The starting design is a 78-residue helical minibinder that rests its first and third helices against TsaE, a tRNA threonylcarbamoyladenosine biosynthesis protein from Candidatus Campbellbacteria. All structures and effects on binding here come from prediction, and none has been measured.

Target sequence: MKKMIKNLGEMEKFAISVASKINRDKATAKAVILSLYGDLGSGKTTFTKSFISAFGVKQTVTSPTFVIEKIYKLPNNKINQNKNFKYIIHIDAYRLNNGEEMKDLGWEQIYNDPQNIILVEWPKKIFEILPKNAKKIKFKFIDEKKREVIY

Starting binder: MSPEVKEMIRIYLALMAKVYRAFKRKELKELKRTLKEAKKAYRKIKKVAKKYPDSDDLSFMLDMLAKIIAKLKRLIAQ

Helix 1 of the binder runs along the target's Glu100 to Gly106, with Leu13 and Met16 against target Leu105 and Tyr20 hydrogen-bonded to target Glu100. Helix 3 crosses the target's strands, setting Phe60 among target Ile71, Tyr87, Ile89 and Ile110. On either side, binder Asp56 meets target Lys73, while binder Asp63 and Lys67 form salt bridges with target Lys86 and Asp113. Each variant is compared with the reference, the best design up to that point.

## Variant 1: positions 13, 20 and 63

Mutating leucine 13 to valine, tyrosine 20 to arginine and aspartate 63 to phenylalanine gives a poorer predicted binder. The pose shifts, and Val13 only grazes target Leu105. Arg20 gains salt bridges to target Glu100 and Asp104 but sits near the like charge of Lys103. Phe63 trades polar bonds to target Lys86 and Tyr87 for packing against Ile71 and Tyr87. Any of these could contribute.

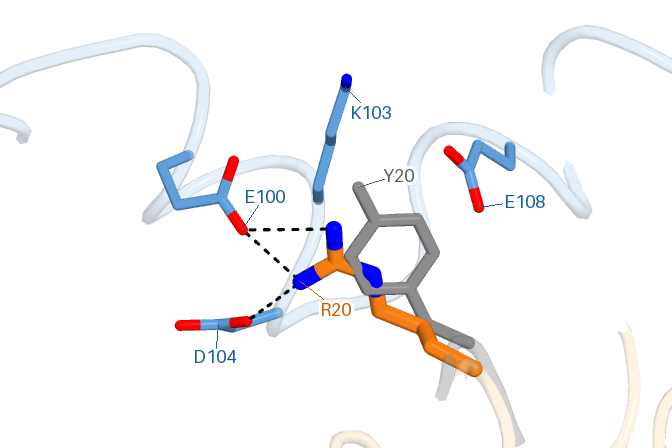
Tyrosine 20 to arginine near target Glu100, Lys103, Asp104 and Glu108, with the old side chain gray, the new one orange and target residues blue. Only one of the repeated predictions is pictured each time, with dashes for its possible hydrogen bonds; the text follows the consensus of the predictions, so the two can differ.

## Variant 2: positions 13, 20 and 60

With leucine 13 to methionine, tyrosine 20 to glutamate and phenylalanine 60 to glutamate, the modelled interface deteriorates sharply. The binder can no longer be placed reliably. Glu60 would put a charge into a hydrophobic patch and Glu20 would face the target's acidic Glu100, both plausible causes.

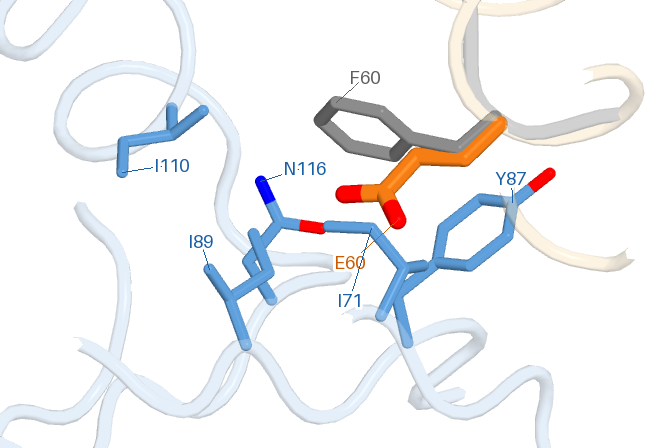
Phenylalanine 60 to glutamate, overlaid on the reference pose, among target Ile71, Tyr87, Ile89 and Ile110.

## Variant 3: positions 59, 60 and 67

Serine 59 to glutamate, phenylalanine 60 to tyrosine and lysine 67 to glutamine together make a far poorer predicted binder. Its position is uncertain, so I can only reason from the old contacts. Ser59 contributed little, Tyr60 would bring a hydroxyl among the target's isoleucines, and Gln67 lacks the charge to pair with target Asp113.

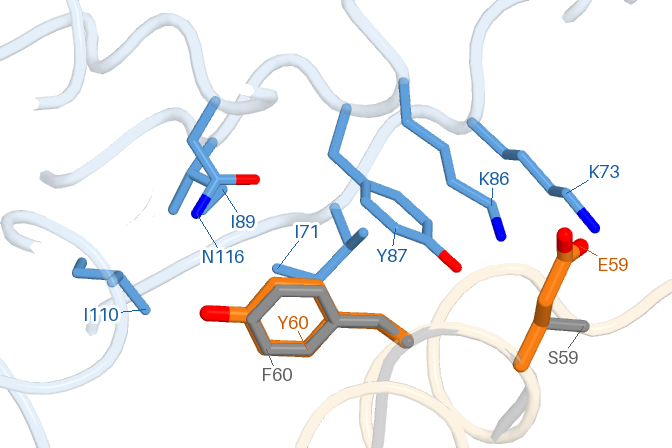
Phenylalanine 60 to tyrosine and serine 59 to glutamate, overlaid on the reference pose, near target Ile71, Lys73, Tyr87 and Ile110.

## Variant 4: positions 60, 63 and 67

The modelled interface deteriorates badly with phenylalanine 60 to leucine, aspartate 63 to serine and lysine 67 to glutamate. No dependable binding mode emerges. Helix 3 gives up its aromatic ring and the charges that paired with target Lys86 and Asp113, and Glu67 would probably repel the latter.

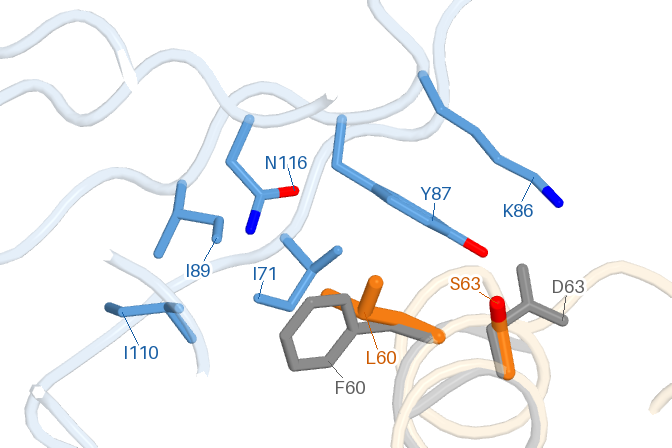
Phenylalanine 60 to leucine and aspartate 63 to serine, overlaid on the reference pose, near target Ile71, Lys86, Tyr87 and Ile89.

## Variant 5: position 20

Tyrosine 20 to histidine yields a better predicted binder, which becomes the reference. His20 keeps the hydrogen bond to target Glu100 and the contact with Lys103, but no longer reaches Glu108. Binder Lys6 also leaves target Phe66. The smaller ring may fit this charged surface more comfortably, though the contacts do not explain the gain.

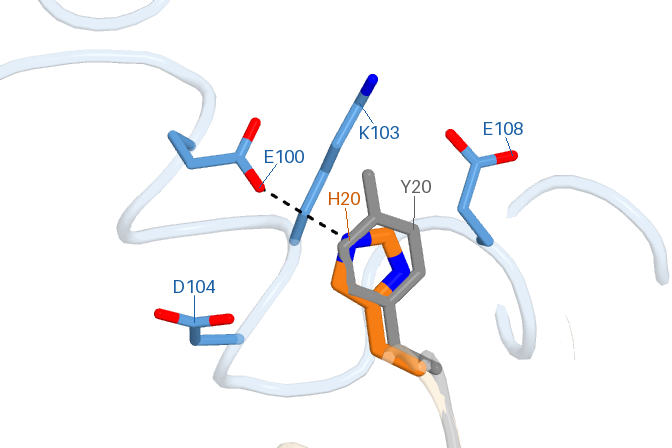
Tyrosine 20 to histidine beside target Glu100, Lys103, Asp104 and Glu108.

## Variant 6: positions 17 and 67

Changing alanine 17 to asparagine and lysine 67 to isoleucine produces a much poorer predicted binder. The model finds no convincing placement. Ile67 cannot reproduce the lysine's bonds to target Asp113 and Gln115, and asparagine, a weak helix former, may disturb the close backbone approach to target Asp104.

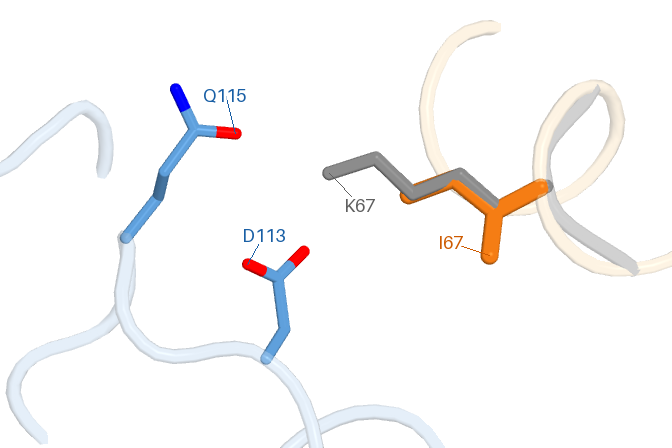
Lysine 67 to isoleucine, overlaid on the reference pose, near target Asp113 and Gln115.

## Variant 7: position 67

On mutating lysine 67 to tyrosine, the modelled interface deteriorates. The binder adopts a different pose, with Tyr67 against target Ile71, Tyr87 and Ile110 and hydrogen-bonded to Asp113 and Asn116. These contacts apparently do not repay the lost salt bridge and the rearrangement.

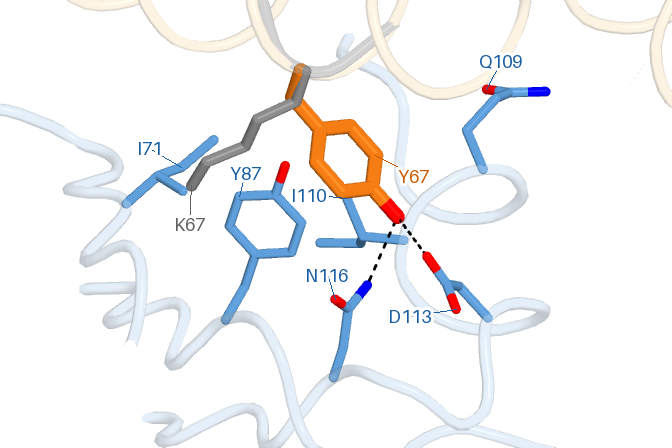
Lysine 67 to tyrosine, with the old binder overlaid on the new pose, near target Tyr87, Ile110, Asp113 and Asn116.

## Variant 8: positions 13 and 44

Leucine 13 to tyrosine with lysine 44 to methionine makes a far better predicted binder, and both mutations pass into the reference. Leu13 only brushed the target in the previous reference, whereas Tyr13 lies against target Val67, Glu69 and Leu105 and hydrogen-bonds to Glu69. Binder Lys6 regains target Phe66, and the backbone of binder Phe60 bonds to target Tyr87. Position 44, on helix 2, makes no lasting contact, so the tyrosine is the likelier cause, although it is not tested alone.

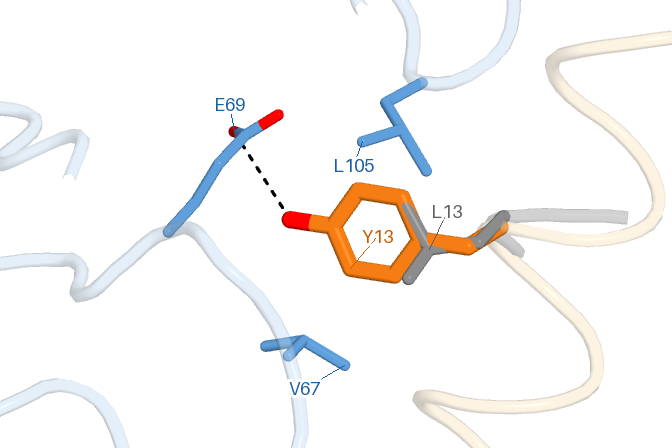
Leucine 13 to tyrosine among target Val67, Glu69 and Leu105.

## Variant 9: position 48

Valine 48 to alanine leaves the modelled interface essentially unchanged. Neither side chain engages the target from this spot on helix 2, and the reference keeps its valine.

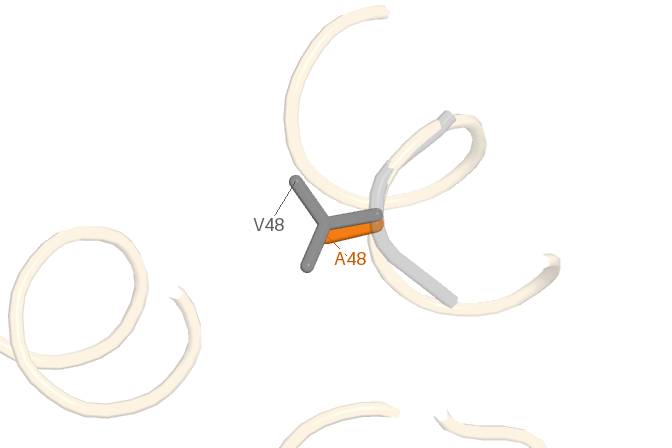
Valine 48 to alanine, with no target residue near enough to draw.

## Variant 10: positions 17, 20 and 64

Combining alanine 17 to arginine, histidine 20 to glutamine and methionine 64 to serine gives a poorer predicted binder. Arg17 retains the backbone hydrogen bond to target Asp104 and adds a salt bridge. However, Gln20 loses the bond to target Glu100, and the short Ser64 no longer reaches target Gln109. The losses seem to outweigh the new ion pair.

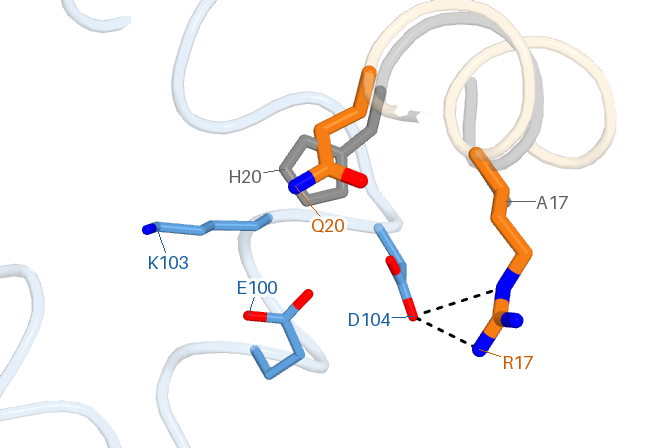
Histidine 20 to glutamine and alanine 17 to arginine near target Glu100, Lys103 and Asp104.

## Variant 11: position 56

Lengthen aspartate 56 to glutamate and the modelled interface deteriorates. Glu56 hydrogen-bonds to target Gln59 and still touches Tyr72 and Lys73, but loses Ile71 and the bond to the Lys73 backbone. Since the charge is unchanged, the shorter reach of aspartate probably suits this strand better.

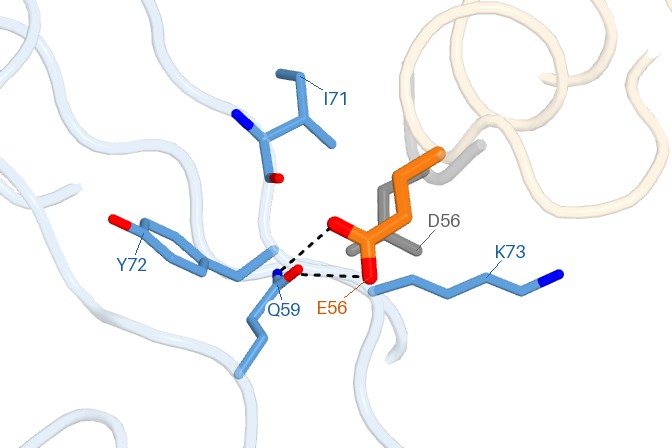
Aspartate 56 to glutamate beside target Gln59, Ile71, Tyr72 and Lys73.

## Variant 12: position 13

Tyrosine 13 to tryptophan results in a far poorer predicted binder. Trp13 keeps only target Leu105, losing Val67 and the hydrogen bond to Glu69. The binder's Lys6 contact and Phe60 backbone bond also disappear. Aromatic bulk alone seems insufficient here, and the tyrosine's shape and hydroxyl probably both matter.

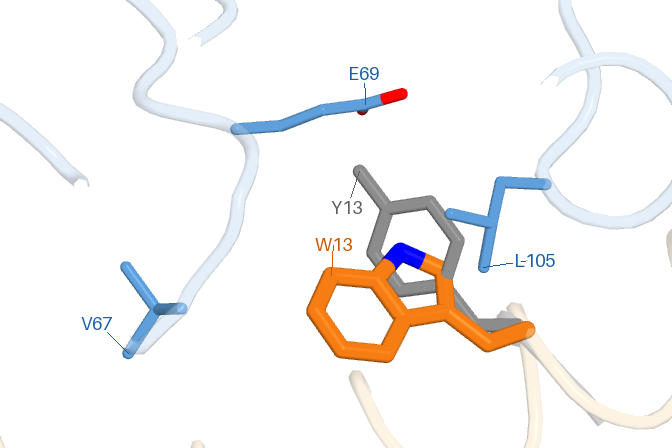
Tyrosine 13 to tryptophan near target Val67, Glu69 and Leu105.

## Variant 13: positions 60 and 64

Under phenylalanine 60 to methionine and methionine 64 to lysine, the modelled interface deteriorates severely. The binder has no well-defined position. Flexible Met60 may fill the hydrophobic patch less well than a flat ring, while Lys64 would bring a charge close to it. The effects cannot be separated.

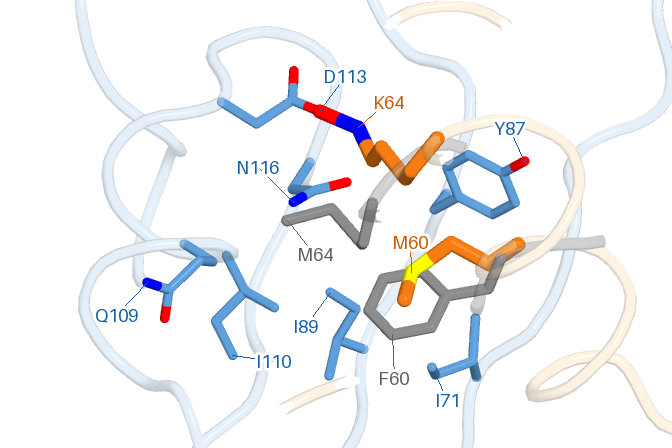
Phenylalanine 60 to methionine and methionine 64 to lysine near target Ile71, Tyr87, Gln109 and Ile110.

## Variant 14: positions 6, 25 and 72

Lysine 6 to methionine, arginine 25 to histidine and leucine 72 to phenylalanine give about as good a predicted binder as the reference, which stays in place. Met6 drops the contact with target Phe66, suggesting that it matters little. Binder positions 25 and 72 have no persistent contact before or after.

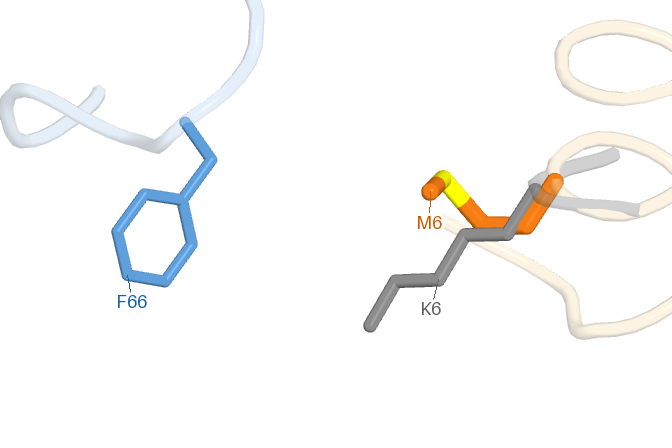
Lysine 6 to methionine near target Phe66.

## Variant 15: positions 1, 17 and 64

The modelled interface improves with methionine 1 to proline, alanine 17 to lysine and methionine 64 to tyrosine, and all are carried forward. Where Met64 met only target Gln109, Tyr64 also lies against Ile110 and Asp113 and hydrogen-bonds to Asp113 and Asn116. Lys17 preserves the alanine's contacts with target Asp104, and Pro1 stays clear of the interface. Binder Tyr13 loses target Val67, and the backbone at binder positions 59 and 60 releases target Tyr87. Tyr64 is the most plausible source of the gain, but no variant isolates it.

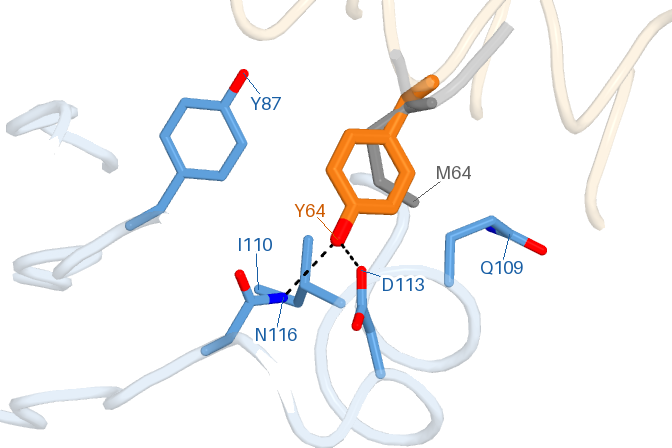
Methionine 64 to tyrosine among target Tyr87, Gln109, Ile110, Asp113 and Asn116.

## Variant 16: positions 6, 16 and 56

Lysine 6 to glutamine, methionine 16 to isoleucine and aspartate 56 to glutamine add up to a poorer predicted binder. Ile16 holds target Leu105 but loses Gly106. Gln56 keeps target Lys73, including the backbone bond, yet lets go of Gln59, Ile71 and Tyr72. New contacts from binder Gln6, Tyr13 and Ser59 to target Phe66, Val67 and Lys73, respectively, apparently fail to compensate.

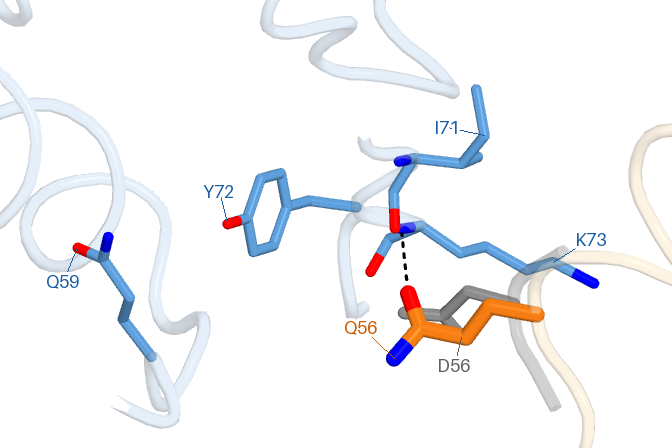
Aspartate 56 to glutamine beside target Gln59, Ile71, Tyr72 and Lys73.

## Variant 17: position 23

After phenylalanine 23 to leucine, the modelled interface is much the same, and the mutation is not kept. Either side chain merely skims target Gln109, so the ring probably adds little here.

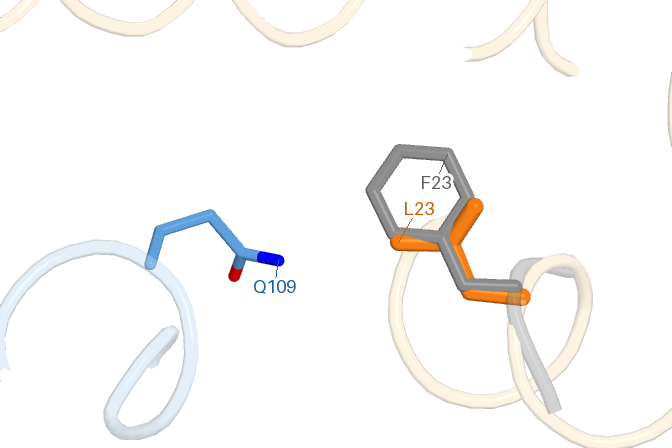
Phenylalanine 23 to leucine near target Gln109.

## Variant 18: positions 16, 20 and 24

With methionine 16 to leucine, histidine 20 to valine and lysine 24 to glutamate, the modelled interface deteriorates. Leu16 preserves the methionine's contacts, but Val20 cannot hydrogen-bond to target Glu100, and Glu24 places a negative charge near that same residue. Binder Lys17 also loses its backbone bond to target Asp104, and binder Ile68 leaves target Gln109. I suspect the changes around Glu100.

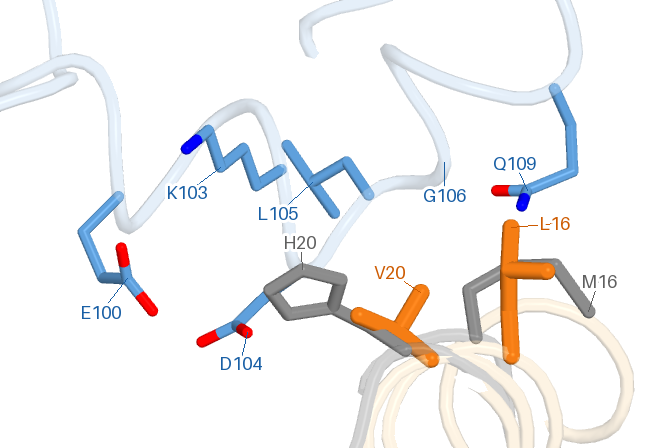
Methionine 16 to leucine and histidine 20 to valine near target Glu100, Lys103, Leu105 and Gly106.

## Variant 19: position 60

Phenylalanine 60 to leucine, on its own, gives a far poorer predicted binder. No reliable pose survives, even though leucine is hydrophobic. The broad phenyl ring appears necessary to span target Ile71, Tyr87, Ile89 and Ile110, and its loss could account for the other failures involving this position.

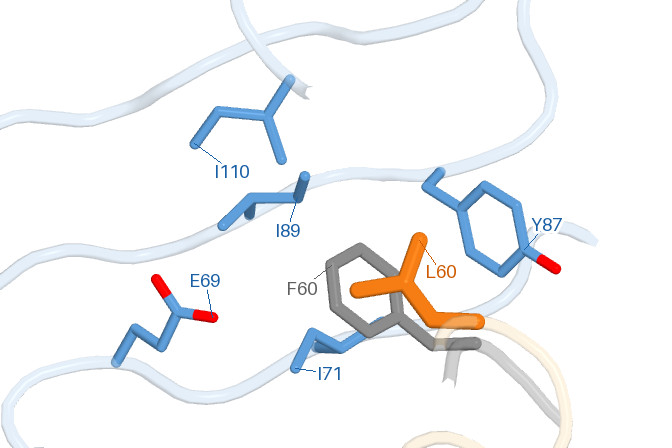
Phenylalanine 60 to leucine among target Glu69, Ile71, Tyr87, Ile89 and Ile110.

## The final design and what the target favors

The best design overall is variant 15, a far better predicted binder than the start, with a confidently modelled interface. It carries Pro1, Tyr13, Lys17, His20, Met44 and Tyr64.

Final binder: PSPEVKEMIRIYYALMKKVHRAFKRKELKELKRTLKEAKKAYRMIKKVAKKYPDSDDLSFMLDYLAKIIAKLKRLIAQ

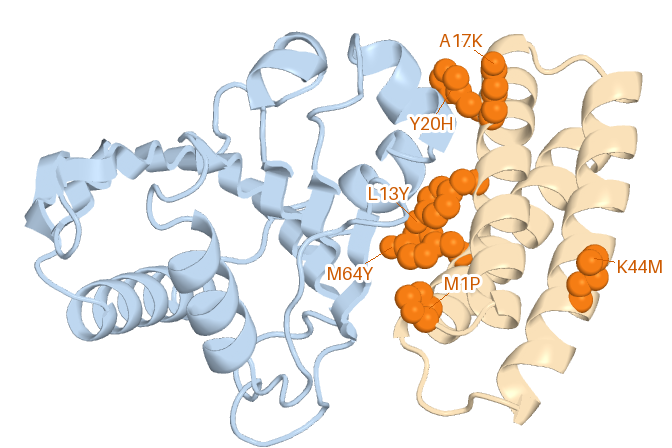
The whole final complex, with the target pale blue, the binder pale orange and side chains that differ from the start as orange spheres.

On helix 3, the predictions favor phenylalanine at position 60 in the target's hydrophobic patch, flanked by polar partners. These are a short aspartate at 56 against the backbone of target Lys73, an aspartate at 63 for target Lys86 and Tyr87, and a lysine at 67 for target Asp113. Tyrosine at 64 appears useful for reaching across target Ile110 to Asp113 and Asn116, although positions 63 and 64 are only ever changed alongside others.

On helix 1, they favor tyrosine at 13 to link target Leu105 and Glu69, a hydrophobic residue such as methionine at 16 over target Leu105 and Gly106, and histidine at 20 to hydrogen-bond with target Glu100. Position 17 accommodates alanine or lysine while keeping its backbone close to target Asp104.

The predictions argue against replacing Phe60, lengthening Asp56, enlarging Tyr13 to tryptophan, removing the charge at 67 and, less certainly, placing acidic residues near target Glu100. Extra contacts are no guarantee of better predicted binding when they displace the interactions that hold these helices in place.